Biochemist: The target is a transposase IS200-like domain-containing protein from a viral metagenome.

Target sequence: MSADHIHFFLNLRDHIKLYHWQTHIYARHIATDKMLETFEKSIDSFVEIYIGKYGRPKITGKNAEITLHNLTEPGVIRVINAAIKYLQGPLTKSLKAAADTDLINIRDEMIAELNQLLYLFTLH

Starting binder: QKINLEKLSLISQIFAVAVEADEMIDKVIEELSGESDEKKKKKIKEIEEEVDKKIDDLLAKLQ

A model of the two together, with the target as the first chain:
Amino acid sequence: MSADHIHFFLNLRDHIKLYHWQTHIYARHIATDKMLETFEKSIDSFVEIYIGKYGRPKITGKNAEITLHNLTEPGVIRVINAAIKYLQGPLTKSLKAAADTDLINIRDEMIAELNQLLYLFTLH
Amino acid sequence: QKINLEKLSLISQIFAVAVEADEMIDKVIEELSGESDEKKKKKIKEIEEEVDKKIDDLLAKLQ
Repeated sequence: MSADHIHFFLNLRDHIKLYHWQTHIYARHIATDKMLETFEKSIDSFVEIYIGKYGRPKITGKNAEITLHNLTEPGVIRVINAAIKYLQGPLTKSLKAAADTDLINIRDEMIAELNQLLYLFTLH
Repeated sequence: QKINLEKLSLISQIFAVAVEADEMIDKVIEELSGESDEKKKKKIKEIEEEVDKKIDDLLAKLQ
């Protein structure tokens, strides 16, 4: 399960970075640049705390591969919404409500960062 | 050209399904060229609901 989380973070980050380069919408180019700075720190903090508590996962099999997709403006929104669902569902299920309040705080910040990115995508 | 989803991780399948929706919508808009905007909008909503269901099903497999 923890290998799935690392794969998820890397896969999401790579796709937002690819969209950042591919978009013709200057406002979204800037918004994704700024979001990636904070989101990278959130990923690092989450993964380091998780590893400290639960150990280092081995990355094997399908989790060792990332397939890149070209993203349209609607496509990146679907990816971001799916990422929020992953954070709220599968990632949260791996956390303990009392023991992992630190990881839950970071997950909440990641969701906030993704929702703020979606808000910025509504601007011209 | 479609991706063989069964060879991907479940997370990669979720992202692939999210991206494939654009191709499905583009095809429907082309097929319905000459139909009302209301009919196009209804069909697009049906596709988006189908895609959301596929993503939710894949997320359930990860839990």

All structures and binding outcomes here are computed predictions, not measurements.

What does Phe15Tyr + Ala21Met do in the binder's first helix?

Structural biologist: Phe15 rests against the target's Phe8, Asn11, Leu12 and Val79, and Ala21 against its Arg78. The pair is predicted to impair binding. Tyr15 hydrogen-bonds to the target's Leu12 backbone but leaves Phe8, Met21 adds target Pro74, and binder Asp22 loses its salt bridge to Arg78. Either mutation could be responsible.

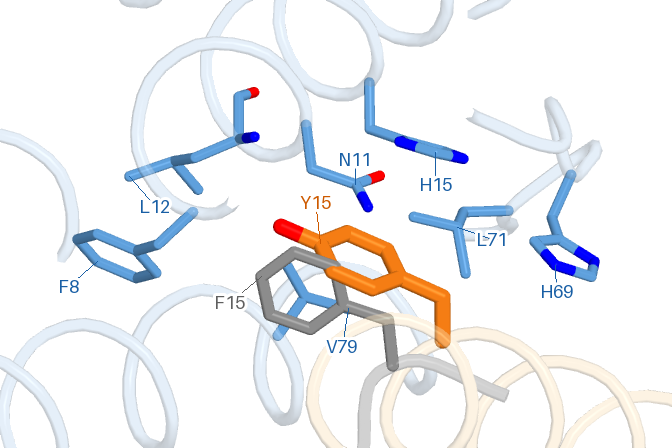
Phe15Tyr near target Phe8, Leu12 and Val79, with the old side chain gray, the new one orange and target residues blue. The close-ups each come from a single predicted structure, whose polar contacts are dashed; some don't hold up in repeat predictions, and the text doesn't count them.

Biochemist: And Val19Ala + Glu20Leu, in the same helix?

Structural biologist: Val19 touches target His69, while Glu20 has no stable partner. The modelled interface improves, and both mutations carry forward. Ala19 keeps His69, binder Ala16 joins it, and Phe15 gains target His15. A smaller residue may let the helix settle closer, though Leu20, still without a partner, could contribute indirectly.

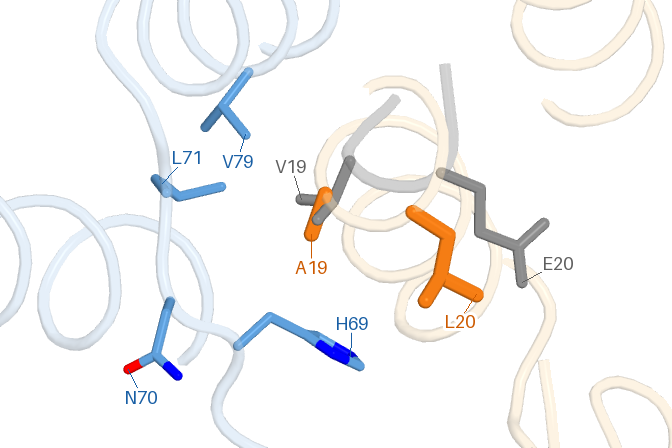
Val19Ala + Glu20Leu with target His69 and Leu71.

Biochemist: What about Ser12Asn + Leu20Gln on that design?

Structural biologist: Ser12 hydrogen-bonds to target His7, and Leu20 makes no lasting contact. Predicted binding is about the same, so neither mutation stays. Asn12 bonds to the target's Asn11 and the backbone of Glu65 and Thr67, but lost bonds to His7 may offset this.

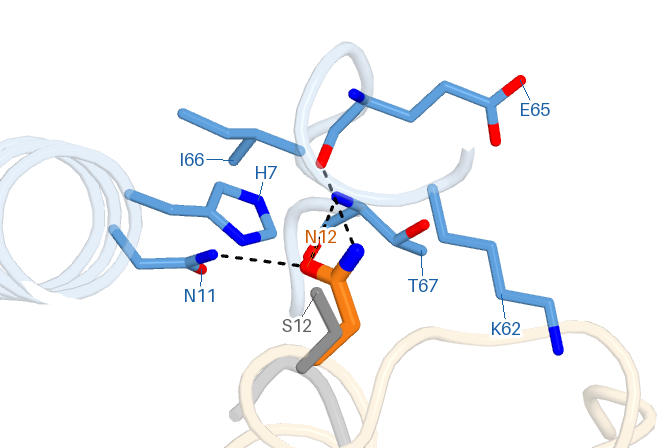
Ser12Asn among target His7, Asn11, Glu65 and Thr67.

Biochemist: How does Asp56Gln + Leu59Tyr fare, in the second helix?

Structural biologist: Asp56 forms a salt bridge with target Lys85, and Leu59 lies against that lysine and Tyr86. The calculation strongly disfavors this variant. Gln56 only grazes Lys85, while Tyr59 trades Tyr86 for target Ala82. Both the lost charge pair and the bulkier ring may contribute.

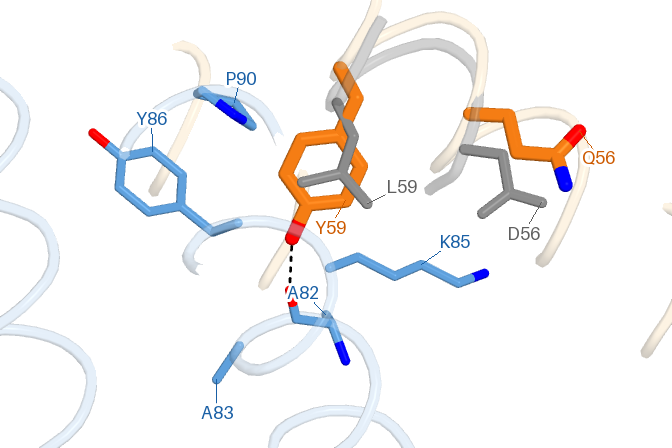
Asp56Gln + Leu59Tyr beside target Ala82, Lys85 and Tyr86.

Biochemist: What happens with Ile3Ser + Phe15Ser?

Structural biologist: Ile3, in the opening loop, brushes target His69; Phe15 contacts the target's Phe8, Asn11, Leu12, His15 and Val79. The predicted effect is negative. Ser3 has no steady contact, and Ser15 offers just a hydrogen bond to Asn11, probably a poor substitute for the ring's packing.

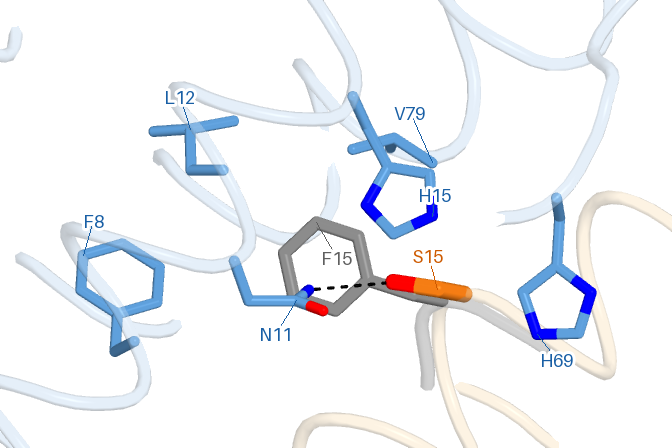
Phe15Ser with target Asn11, Leu12, His15 and Val79.

Biochemist: And Lys7Arg + Ser12Asn?

Structural biologist: Loop residue Lys7 skims target Lys62, and Ser12 bonds to target His7. The prediction hardly moves. Arg7 remains peripheral, while Asn12 keeps His7 and adds the target's Asn11, Glu65 and Thr67. These hydrogen bonds may only repay the cost of displacing water.

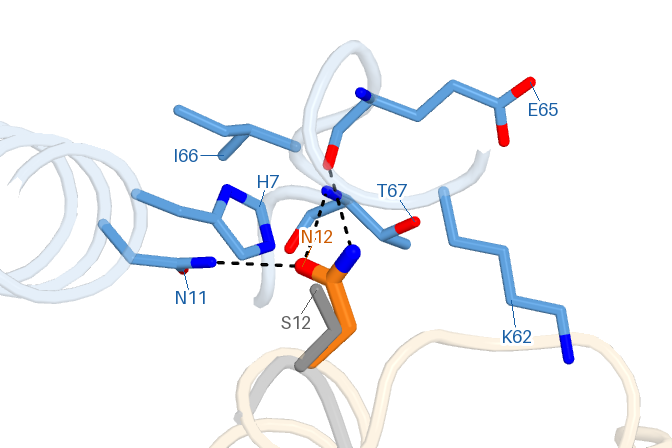
Ser12Asn beside target His7, Asn11, Glu65 and Thr67.

Biochemist: What comes of Ile3Glu + Glu48Asp?

Structural biologist: Ile3 just reaches target His69, and Glu48, in the second helix, just reaches target Arg78. The calculation shows no real preference. Glu3 finds no partner, and Asp48 forms a salt bridge with Arg78, perhaps too exposed to add much.

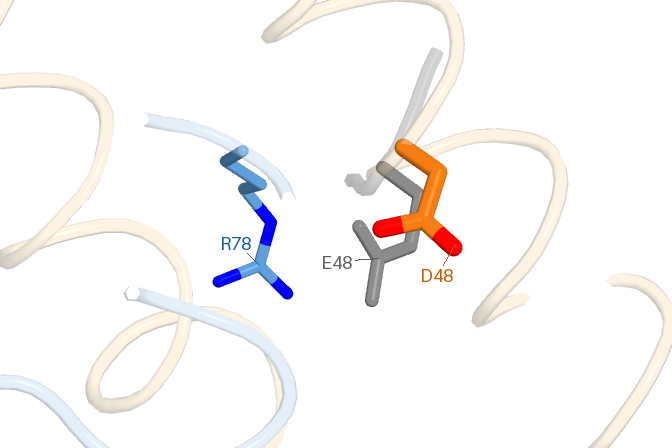
Glu48Asp with target Arg78.

Biochemist: How about Ala18Ile + Asp22Ser, in the first helix?

Structural biologist: Ala18 meets target Arg78 through packing and a backbone hydrogen bond. Asp22 pairs with that arginine's charge and bonds to target Thr72. This variant is predicted to improve binding and becomes the best design so far. Ile18 spans the target's Gly75, Arg78 and Val79, and Ser22 keeps Thr72. Arg78 now lies against binder Val51 and forms a salt bridge with binder Asp52. Fuller nonpolar packing plausibly helps, as may the arginine's change of partner.

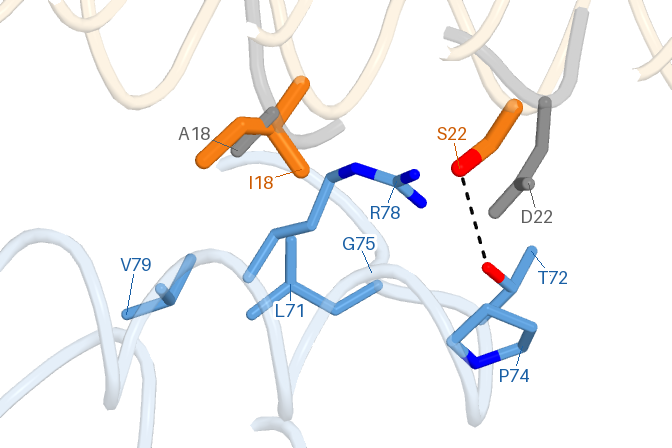
Ala18Ile + Asp22Ser near target Thr72, Gly75, Arg78 and Val79.

Biochemist: What does Asp52Ser + Asp56Lys do from there?

Structural biologist: These aspartates form salt bridges with the target's Arg78 and Lys85, respectively. The modelled interface deteriorates. Ser52 manages a hydrogen bond to Arg78, and Lys56 loses steady contact. This positively charged stretch of the target seems to prefer acidic partners.

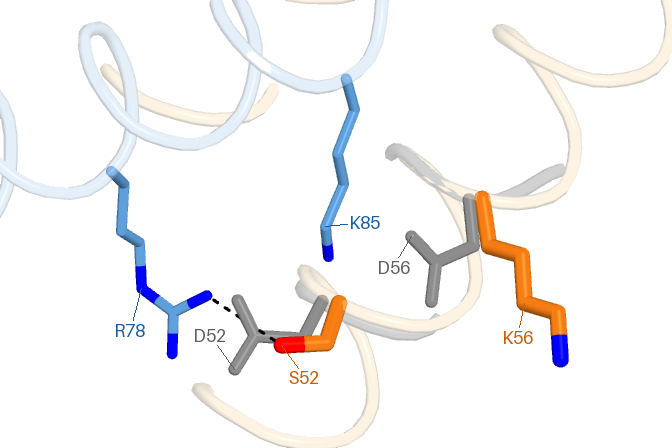
Asp52Ser + Asp56Lys with target Arg78 and Lys85.

Biochemist: And Ile11Val + Leu62Tyr?

Structural biologist: Ile11, in the first helix, nestles among the target's Asp4, His7, Phe8, Asn11 and Tyr86. Leu62, in the second, touches its Tyr86 and Pro90. The calculation disfavors the pair. Val11 loses Asp4 and His7, while Tyr62 keeps the leucine's partners and reaches Asp4. Reduced packing or the larger ring could be the cause.

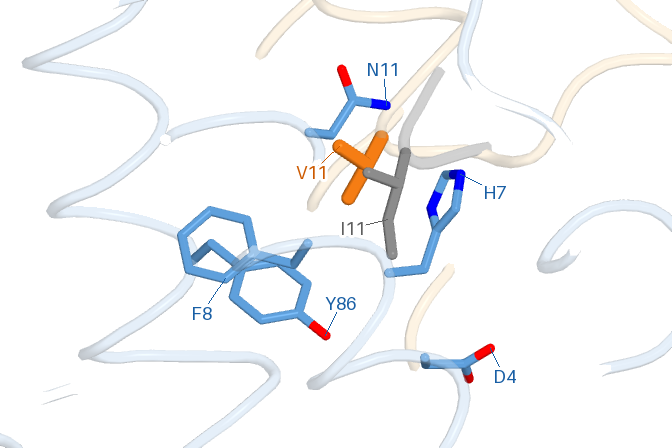
Ile11Val among target Asp4, His7, Phe8 and Tyr86.

Biochemist: What about Phe15Thr + Leu59Asn?

Structural biologist: Phe15 now covers the target's Asn11, Leu12, His15 and Val79, and Leu59 its Lys85 and Tyr86. The predicted effect is strongly negative. Thr15 bonds to Asn11 and touches target His15 and His69 but leaves Leu12 and Val79; Asn59 scarcely reaches Lys85. Two hydrophobic anchors probably weaken at once.

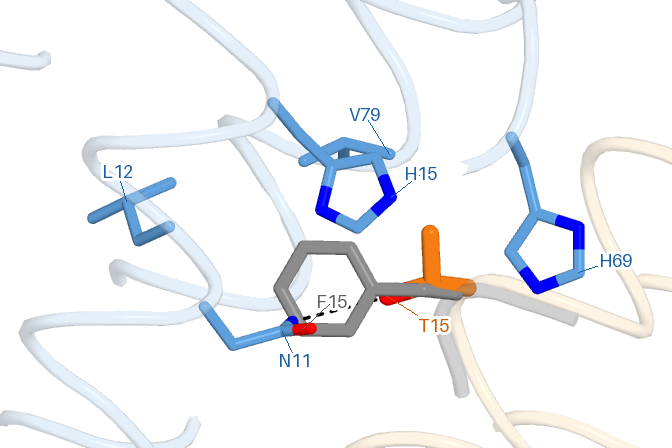
Phe15Thr near target Asn11, His15 and His69.

Biochemist: How does Ser9Glu + Phe15Asn turn out?

Structural biologist: Loop residue Ser9 bonds to target His7 and touches Lys62, while Phe15 occupies the patch around target Leu12. The variant is predicted to impair binding severely. No reliable bound arrangement emerges, so contacts cannot explain it, though it fits the other variants lacking Phe15.

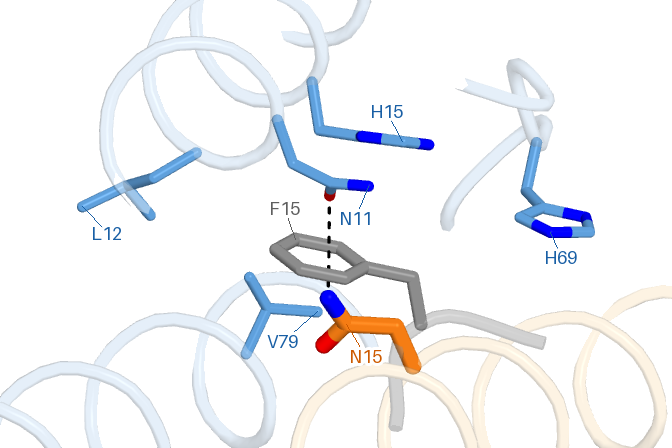
Phe15Asn with target Leu12, His15 and Val79.

Biochemist: And Leu5Glu + Lys7Arg, in the opening loop?

Structural biologist: Leu5 has no regular partner, and Lys7 grazes target Lys62. Predicted binding is essentially unchanged. Both new side chains brush Lys62, and Arg7 also skims target Glu65, probably too lightly to matter.

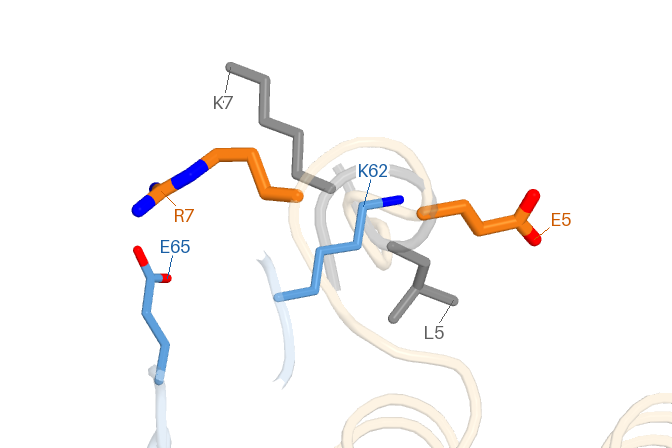
Leu5Glu + Lys7Arg beside target Lys62 and Glu65.

Biochemist: What happens with Lys7Arg + Ile18Ala?

Structural biologist: Lys7 lies at the edge of target Lys62, and Ile18 covers the target's Gly75, Arg78 and Val79. Here the modelled interface deteriorates. Arg7 stays marginal, and Ala18 retains only Arg78. Since Lys7Arg also appears in neutral variants, losing the isoleucine's packing is the likelier cause.

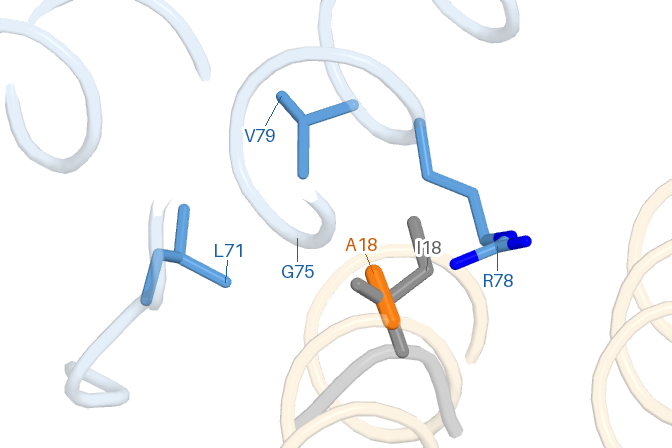
Ile18Ala near target Gly75, Arg78 and Val79.

Biochemist: How about Glu6Asp + Lys7Asp?

Structural biologist: Glu6 makes a backbone hydrogen bond with target Lys62, which Lys7 only brushes. The predicted effect is neutral. Both contacts persist with aspartates, suggesting that these loop side chains matter little.

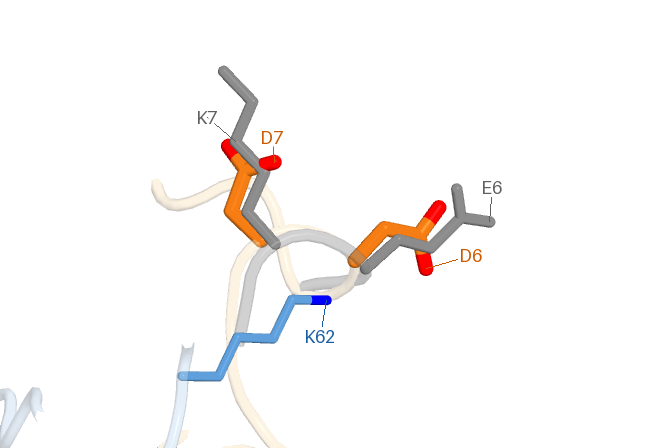
Glu6Asp + Lys7Asp with target Lys62.

Biochemist: And Ile11Val + Ile55Val?

Structural biologist: Ile11 sits in the site around target Phe8, and Ile55, in the second helix, just reaches target Ala82. The calculation rates this level with the best design so far. Val55 still grazes Ala82, and Val11 keeps the target's His7, Phe8 and Asn11. Valine thus seems tolerable, which casts suspicion on Leu62Tyr in the earlier pairing.

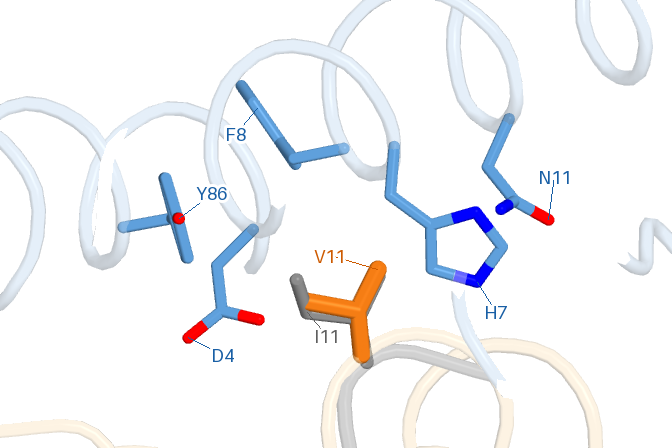
Ile11Val beside target His7, Phe8 and Asn11.

Biochemist: What does Ile11Ser + Glu48Ile do?

Structural biologist: Ile11 fills that same site, and Glu48 now leans on target Arg78. The modelled interface deteriorates sharply. Ser11 bonds to target His7 and touches Phe8 but gives up Asp4, Asn11 and Tyr86. Ile48 keeps Arg78, while binder Val51 loses it. Lost nonpolar bulk at position 11 is a likely cause, although removing a negative charge near Arg78 may contribute.

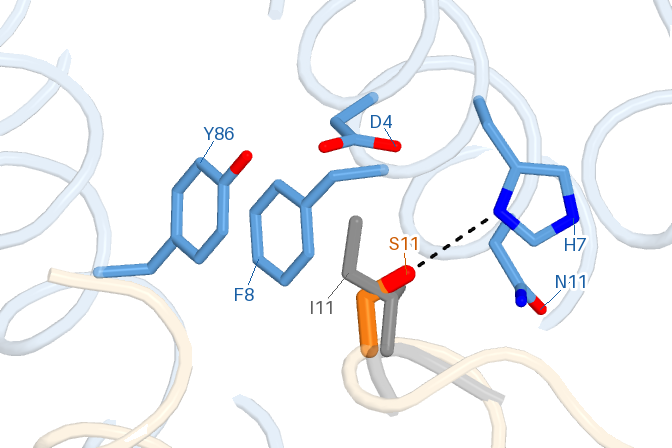
Ile11Ser among target His7, Phe8 and Tyr86.

Biochemist: Which design is best overall?

Structural biologist: The one carrying Ala18Ile + Val19Ala + Glu20Leu + Asp22Ser. It is predicted to bind better than the starting binder, and its interface is modelled with confidence.

Final binder: QKINLEKLSLISQIFAVIALASEMIDKVIEELSGESDEKKKKKIKEIEEEVDKKIDDLLAKLQ

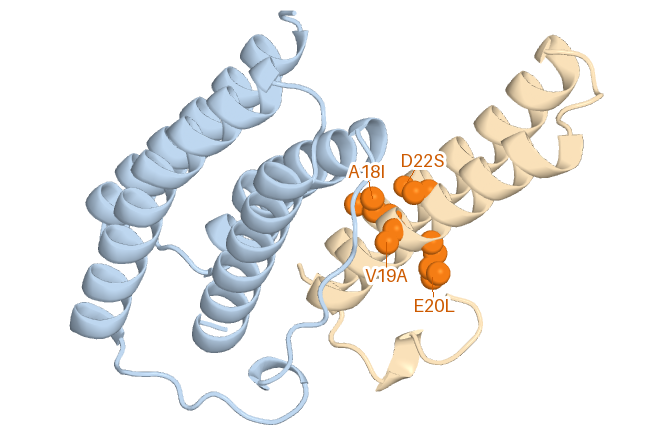
The final complex, with the target pale blue, the binder pale orange and side chains that differ from the start as orange spheres.

Biochemist: So what does this target want from a binder?

Structural biologist: Mutations come in pairs here, so individual roles are inferred. The predictions favor a hydrophobic face on the binder's first helix: isoleucine or valine at 11 against target Phe8, phenylalanine at 15 against target Leu12 and Val79, and isoleucine at 18 against target Gly75, Arg78 and Val79. Small residues suit positions 19 and 22, beside the target's His69 and Thr72.

On the second helix, they favor leucines at 59 and 62 around target Tyr86, and aspartates at 52 and 56 facing target Arg78 and Lys85. They disfavor small polar residues or tyrosine at the hydrophobic anchors where these appear, and the loss of those acidic partners. Extra hydrogen bonds at binder position 12 and charge changes at positions 3 to 7 bring no predicted gain.